# Side-chain replacements in a nanobody against a bacterial acyl carrier protein homolog

The target was a bacterial acyl carrier protein homolog.

Target sequence: MRELTSEIKKEIRDIVYDFFSEECEVDINELNDNTSVVDDLDGDSLMLIELVDILKKKYSLNIQLQSIGKYLLKNPAETLEKVVQTTYLLYEYENDITNVGEK

Starting nanobody, numbered sequentially along the chain: EVQLVESGGGVVQPGGSLRLSCAASGFTISDSLIYWYRQAAGIERELIASIFLFDALIYVDSVKGRFTISRDNSENTMYLQMNSLRAEDTGLYYCAALVLLDDEVDEYWGQGTLVTVSS

The predicted pose of the binder on its target:
Amino acid sequence: MRELTSEIKKEIRDIVYDFFSEECEVDINELNDNTSVVDDLDGDSLMLIELVDILKKKYSLNIQLQSIGKYLLKNPAETLEKVVQTTYLLYEYENDITNVGEK
Amino acid sequence: EVQLVESGGGVVQPGGSLRLSCAASGFTISDSLIYWYRQAAGIERELIASIFLFDALIYVDSVKGRFTISRDNSENTMYLQMNSLRAEDTGLYYCAALVLLDDEVDEYWGQGTLVTVSS
């Protein structure tokens, strides 16, 4: 489990916003936490996988596609806020994200 | 009950092709995340291809352009077409699925089918 510092949170948030701004050709000033990935940006799950791959390379994370799928099937990331929160968890827990929120 | 049954493995020369099949029962493959993995001797099982959320096709670099994952929803079967096979493709090939049933995500695996690439 990795330490999720305020500086890492800012870096990840900037990466997420820059990614969707560039891939969807939308001015970054028009994006916010309530922006819908599908409805507002016409985004899909391939974009999420590309985003995760960027994070894996930047931070040398070990994240299996199966772990991402298992988490997202139960925890859809339909807004930029949820995408950011999901990427925080992927940084912090890597493959152990599948255990987050279990009671 | 959920089952995945692989078939189509065998011995093939380098540069050859094989088509692997994975017949599913107990769930609908169009509603699931589906994967092909392979395992060479002494190595951890590795993901090679997936049909992911919203039908996104994902391949690892070592198979990209040579392997094609697909499915036939009417036969409830997924496939892996393997072309331009190399000696390093030798291994045990598994299909797998993540299935959401009754708010639980369960992982299912086939028993594997052996692919040998040898001259």

All structures and binding effects described here were inferred by computation, and none was measured.

Mutant 1. L98V+E107R altered CDR3, where L98 lay against target Q66, G69 and K70, and E107 grazed Q66. In predicted binding, the advantage went to the incumbent, the starting design. No reliable pose emerged, though a new positive charge near target K70 may have been unwelcome.

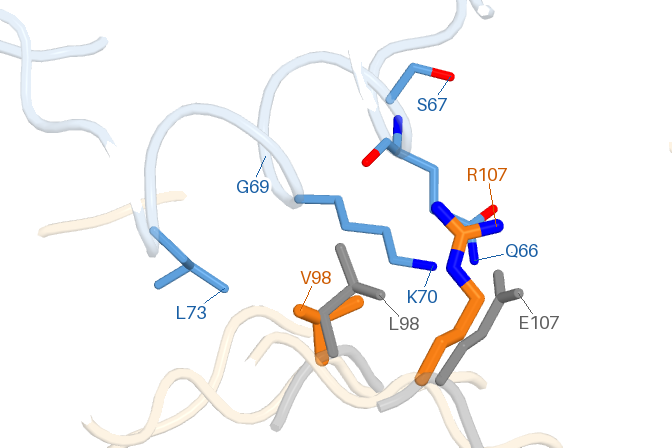
L98V+E107R overlaid on the incumbent's pose near Q66, G69 and K70, with old side chains gray, new ones orange and target residues blue. The close-ups each come from a single predicted structure, whose polar contacts are dashed; the text follows the consensus of the predictions, so the two can differ.

Mutant 2. L33I+V105L changed a CDR1 residue touching target G69 and L73 and a CDR3 residue touching K70, L73 and K74. The binder's predicted hold loosened. The mutant could not be placed with confidence, leaving the cost of these conservative replacements unexplained.

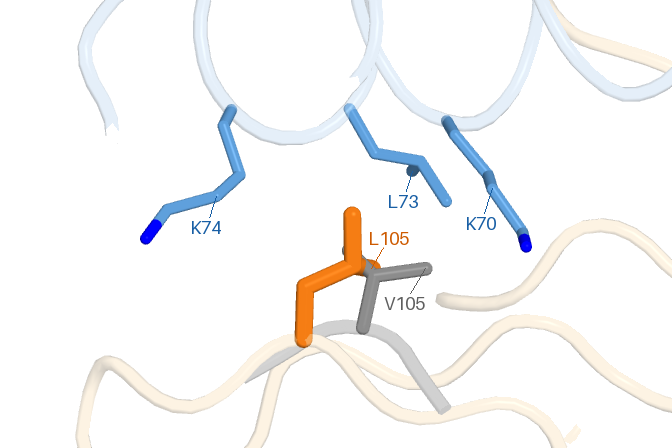
V105L beside target K70, L73 and K74.

Mutant 3. F52G removed the CDR2 ring that rested on target S45, I49, L65, I68 and G69. The replacement weakened computed binding. The pose was uncertain, but glycine would presumably leave this largely hydrophobic patch uncovered.

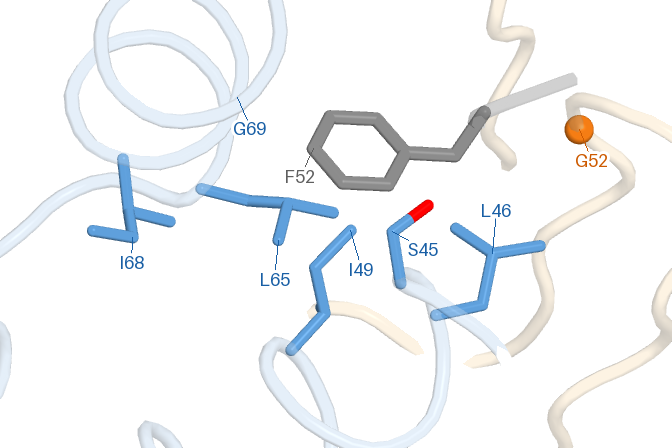
F52G with target S45, I49, L65, I68 and G69.

Mutant 4. F52L+E107R put leucine over the same patch and arginine at the marginal contact with target Q66. The pair was predicted to disfavor binding. With no dependable pose, neither replacement could be singled out.

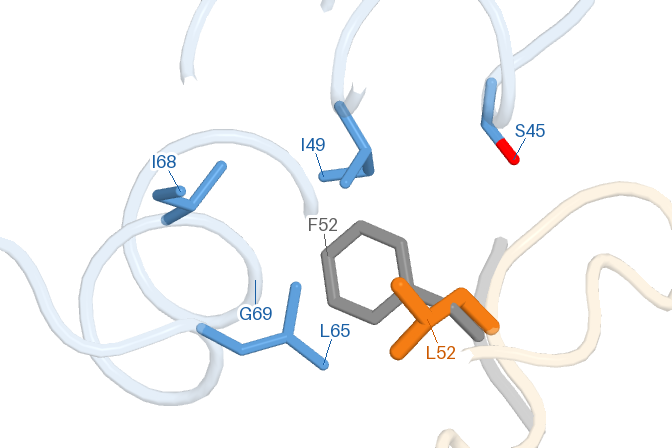
F52L overlaid on the incumbent's pose near target I49, L65 and I68.

Mutant 5. F52I, on its own, exchanged the ring against target I49, L65 and I68 for a branched aliphatic chain. The incumbent had the advantage in modelled binding. Again the placement was unresolved, but hydrophobicity alone seemed insufficient here.

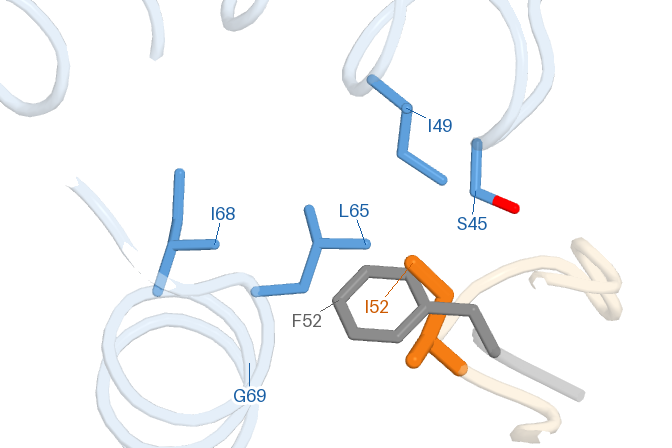
F52I facing target I49, L65 and I68.

Mutant 6. L98D+L100M replaced the CDR3 leucine on target Q66, G69 and K70 and another that brushed L73. The predicted hold tightened greatly, and this mutant became the incumbent. D98 hydrogen-bonded to target Q66, M100 settled on L73, and binder E104 and E107 gained salt bridges to target K74 and K70, respectively. An acid probably suited this polar, lysine-bearing helix better than leucine, although this comparison did not separate the replacements.

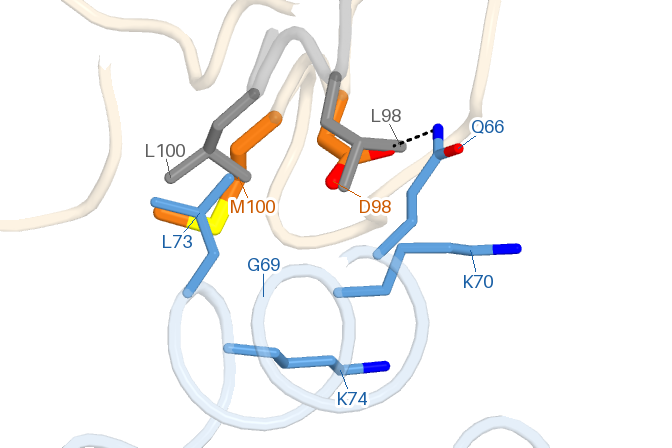
L98D+L100M along target Q66, K70, L73 and K74.

Mutant 7. Y35Q replaced the CDR1 tyrosine lying against target L65 and Q66. It sharply weakened predicted binding. No trustworthy pose was found; glutamine may have lacked the broad surface that the ring offered.

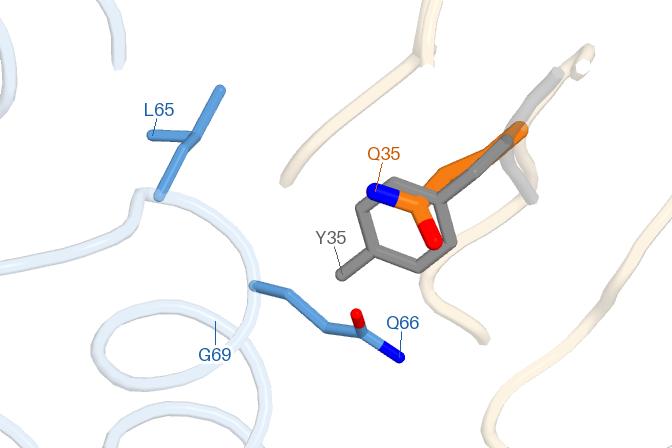
Y35Q near target L65, Q66 and G69.

Mutant 8. F54D put an acid in place of a CDR2 phenylalanine that only skimmed target S45. It favored binding in the model and was carried forward. D54 likewise hardly reached S45, while binder I58 gained contact with target L46. The contacts explained little, though a polar group may have suited this peripheral position better.

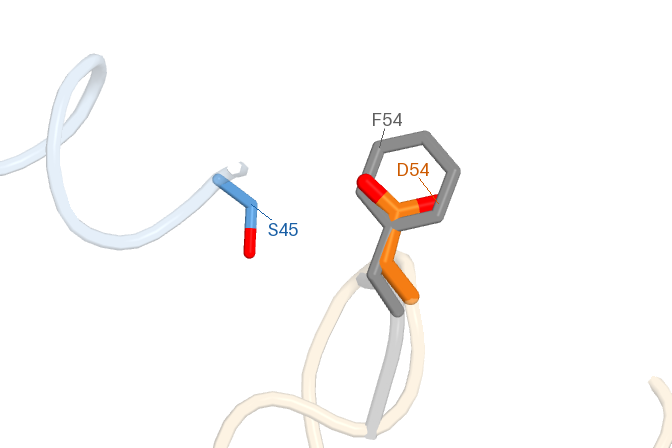
F54D next to target S45.

Mutant 9. F52M substituted a flexible chain for the ring on target I49, L65, I68 and G69. Predicted binding gave the incumbent a large advantage. M52 touched only target S45. Binder D54 gained hydrogen bonds to that serine, but Y35 lost target L65, and L53 lost target L72 and its backbone bond to S45. Together with the earlier replacements, this suggested that the ring's shape seated the surrounding interface.

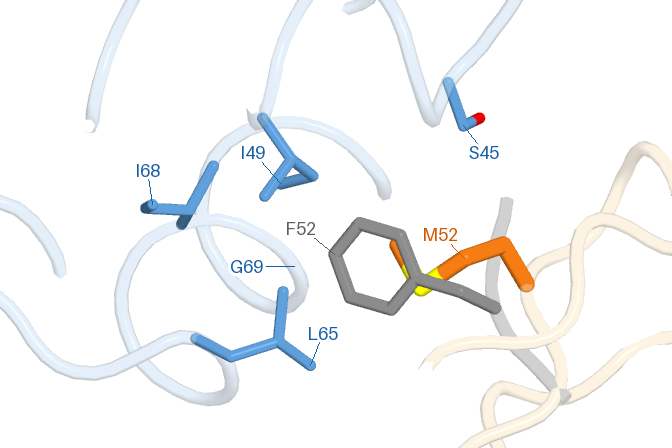
F52M among target S45, I49, L65 and I68.

Mutant 10. Y35R introduced a long cation where tyrosine met target L65 and Q66. The computed hold loosened markedly. R35 kept Q66 but not L65, binder D98 lost its hydrogen bond to Q66, and binder L33 and F52 lost target L73 and I68, respectively. Like glutamine, arginine apparently could not reproduce the aromatic packing.

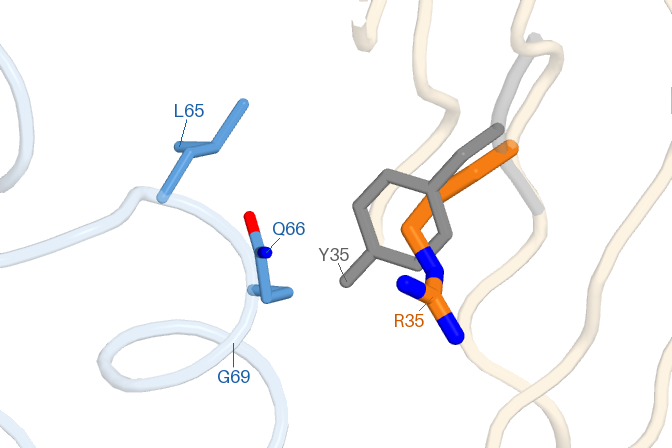
Y35R beside target L65, Q66 and G69.

Mutant 11. M100I+V105E changed M100, by then only lightly touching target L73 and K74, and V105, which lay across K70, L73 and K74. The pair weakened modelled binding. I100 contacted L73, whereas E105 kept only the lysines, and binder E104 lost its salt bridge to target K74. The added acid may have competed with its neighbor while giving up a hydrophobic contact.

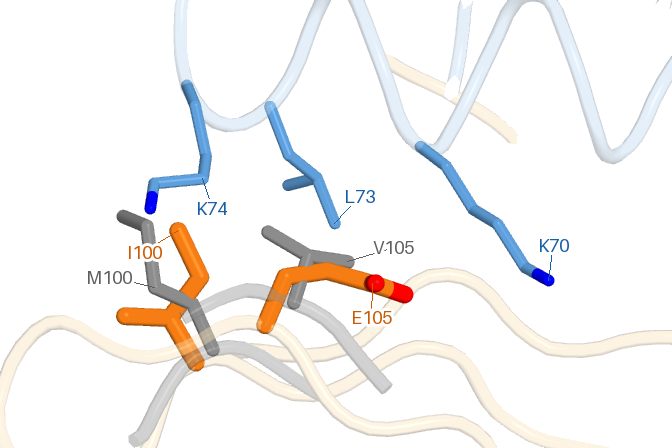
M100I+V105E with target K70, L73 and K74.

Mutant 12. D103K+V105Y replaced a CDR3 aspartate whose backbone hydrogen-bonded to target K74, along with the valine on K70, L73 and K74. The combination strongly disfavored predicted binding. K103 made no stable contact, Y105 bonded to the target L73 backbone but left K70, and binder E104 lost its bridge to K74. Repulsion from the target lysines was plausible, as was trouble accommodating tyrosine.

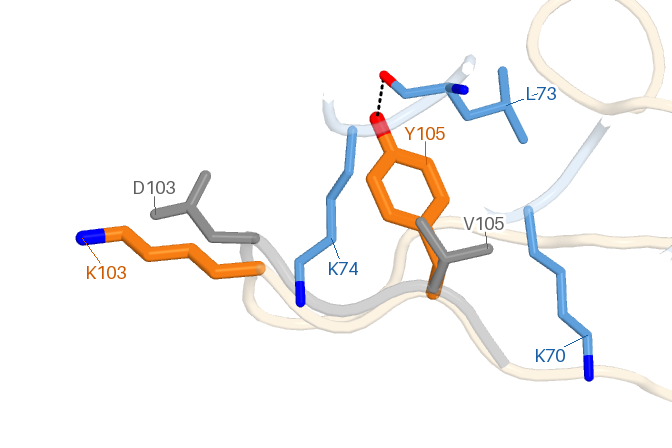
D103K+V105Y near target K70, L73 and K74.

Mutant 13. D98L restored the original leucine where aspartate bonded to target Q66 and touched K70. In computed binding, the incumbent was far ahead. Leucine fitted against Q66, G69 and K70, but the hydrogen bond vanished, as did the salt bridges from binder E104 and E107. This reversal isolated the value of D98, which probably helped orient CDR3 toward the lysines.

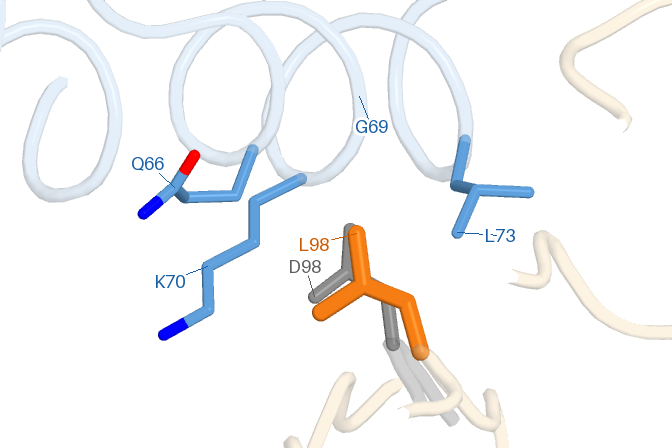
D98L facing target Q66, G69 and K70.

Mutant 14. S50L enlarged a CDR2 serine that scarcely reached target L65. The expected hold became much looser. Leucine engaged L65 no better, and binder Y35 and F52 both lost it, while L33 lost target L73. New hydrogen bonds from binder D54 to target S45 did not compensate. The extra bulk likely displaced the neighboring rings.

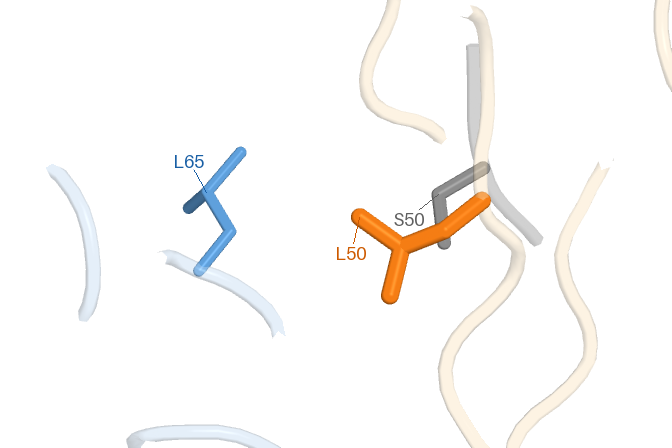
S50L next to target L65.

Mutant 15. L33N+L53Y replaced L33, on target G69 and L73, and CDR2 residue L53, which touched target L72 and L73 and bonded through its backbone to S45. The pair strengthened predicted binding, giving a new incumbent. N33 hydrogen-bonded to the G69 backbone, Y53 covered L72 and L73, and binder D54 took over the bonding to S45, although some packing elsewhere was lost. Glycine leaves its backbone accessible, which may have suited asparagine, but the credit could not be divided.

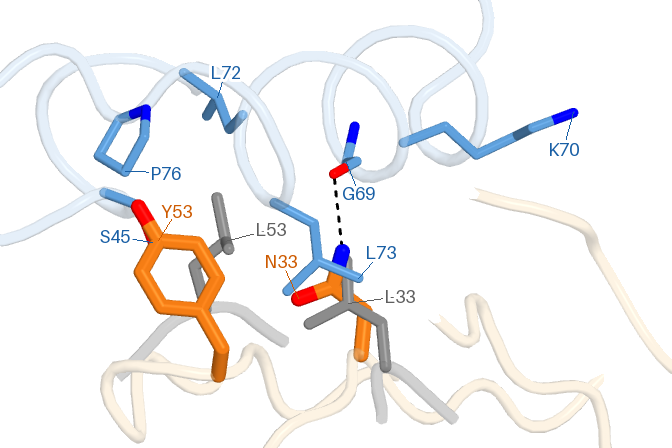
L33N+L53Y with target S45, G69, L72 and L73.

Mutant 16. Y53L+M100L restored leucines where tyrosine met target L72 and L73 and methionine met K74. Together they disfavored binding in the model. Both leucines contacted only L73, and binder N33 lost its packing against target G69. The longer side chains may have reached more of the helix, though either reversal could have caused the decline.

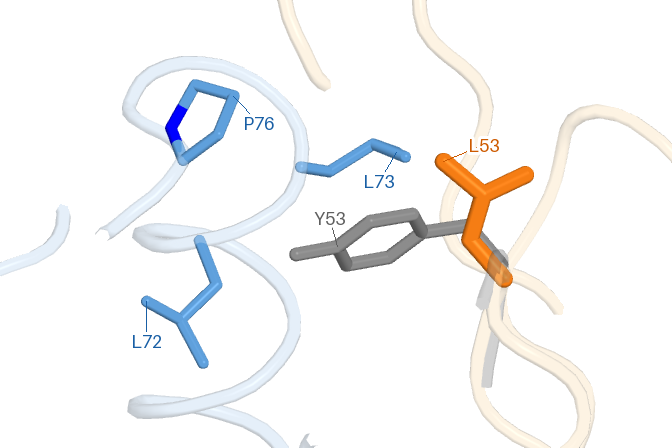
Y53L beside target L72, L73 and P76.

Mutant 17. Y35Q was tried in the newer background, where tyrosine touched only target Q66. The advantage in predicted binding lay with the incumbent. Q35 had no lasting contact, binder D98 lost its bond to Q66, and binder N33 and A56 lost packing on target G69 and S45, respectively. The ring appeared to support contacts beyond its own.

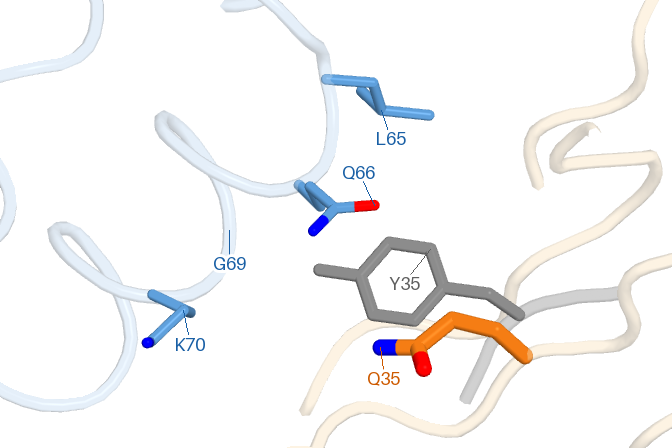
Y35Q near target L65, Q66, G69 and K70.

The best design overall was mutant 15, carrying L33N+L53Y+F54D+L98D+L100M. It had a confidently modelled interface and was predicted to bind far better than the start.

Final sequence: EVQLVESGGGVVQPGGSLRLSCAASGFTISDSNIYWYRQAAGIERELIASIFYDDALIYVDSVKGRFTISRDNSENTMYLQMNSLRAEDTGLYYCAADVMLDDEVDEYWGQGTLVTVSS

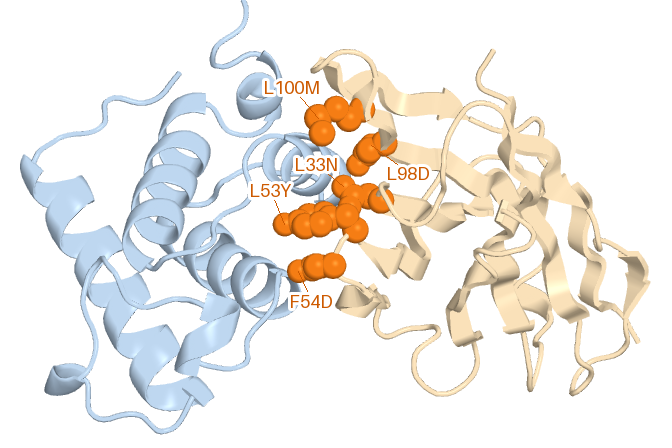
The final complex, with the target pale blue, the binder pale orange and side chains that differ from the start as orange spheres.

For this target, the predictions favored aromatic packing flanked by short polar side chains. Binder F52 covered target I49, L65 and G69, and Y35 lay on Q66; every replacement tried at either position fared worse. D98, bonded to target Q66 beside K70, had a large individual benefit, and D54 near target S45 a more modest one. N33 against the target G69 backbone, Y53 over L72 and L73, and M100 on K74 were supported only in combinations.

The predictions also favored keeping CDR3 acidic toward the target lysines, although the earlier salt bridges were not evident in the final model, where binder E107 bonded to target Q66 and E104 sat near the like charge of target E102. They argued against bulk at binder position 50, leucine at 98 and nonaromatic residues at 35 or 52. More tentatively, since these changes came only in pairs, they discouraged positive charge at 103 or 107 and replacing the compact V105.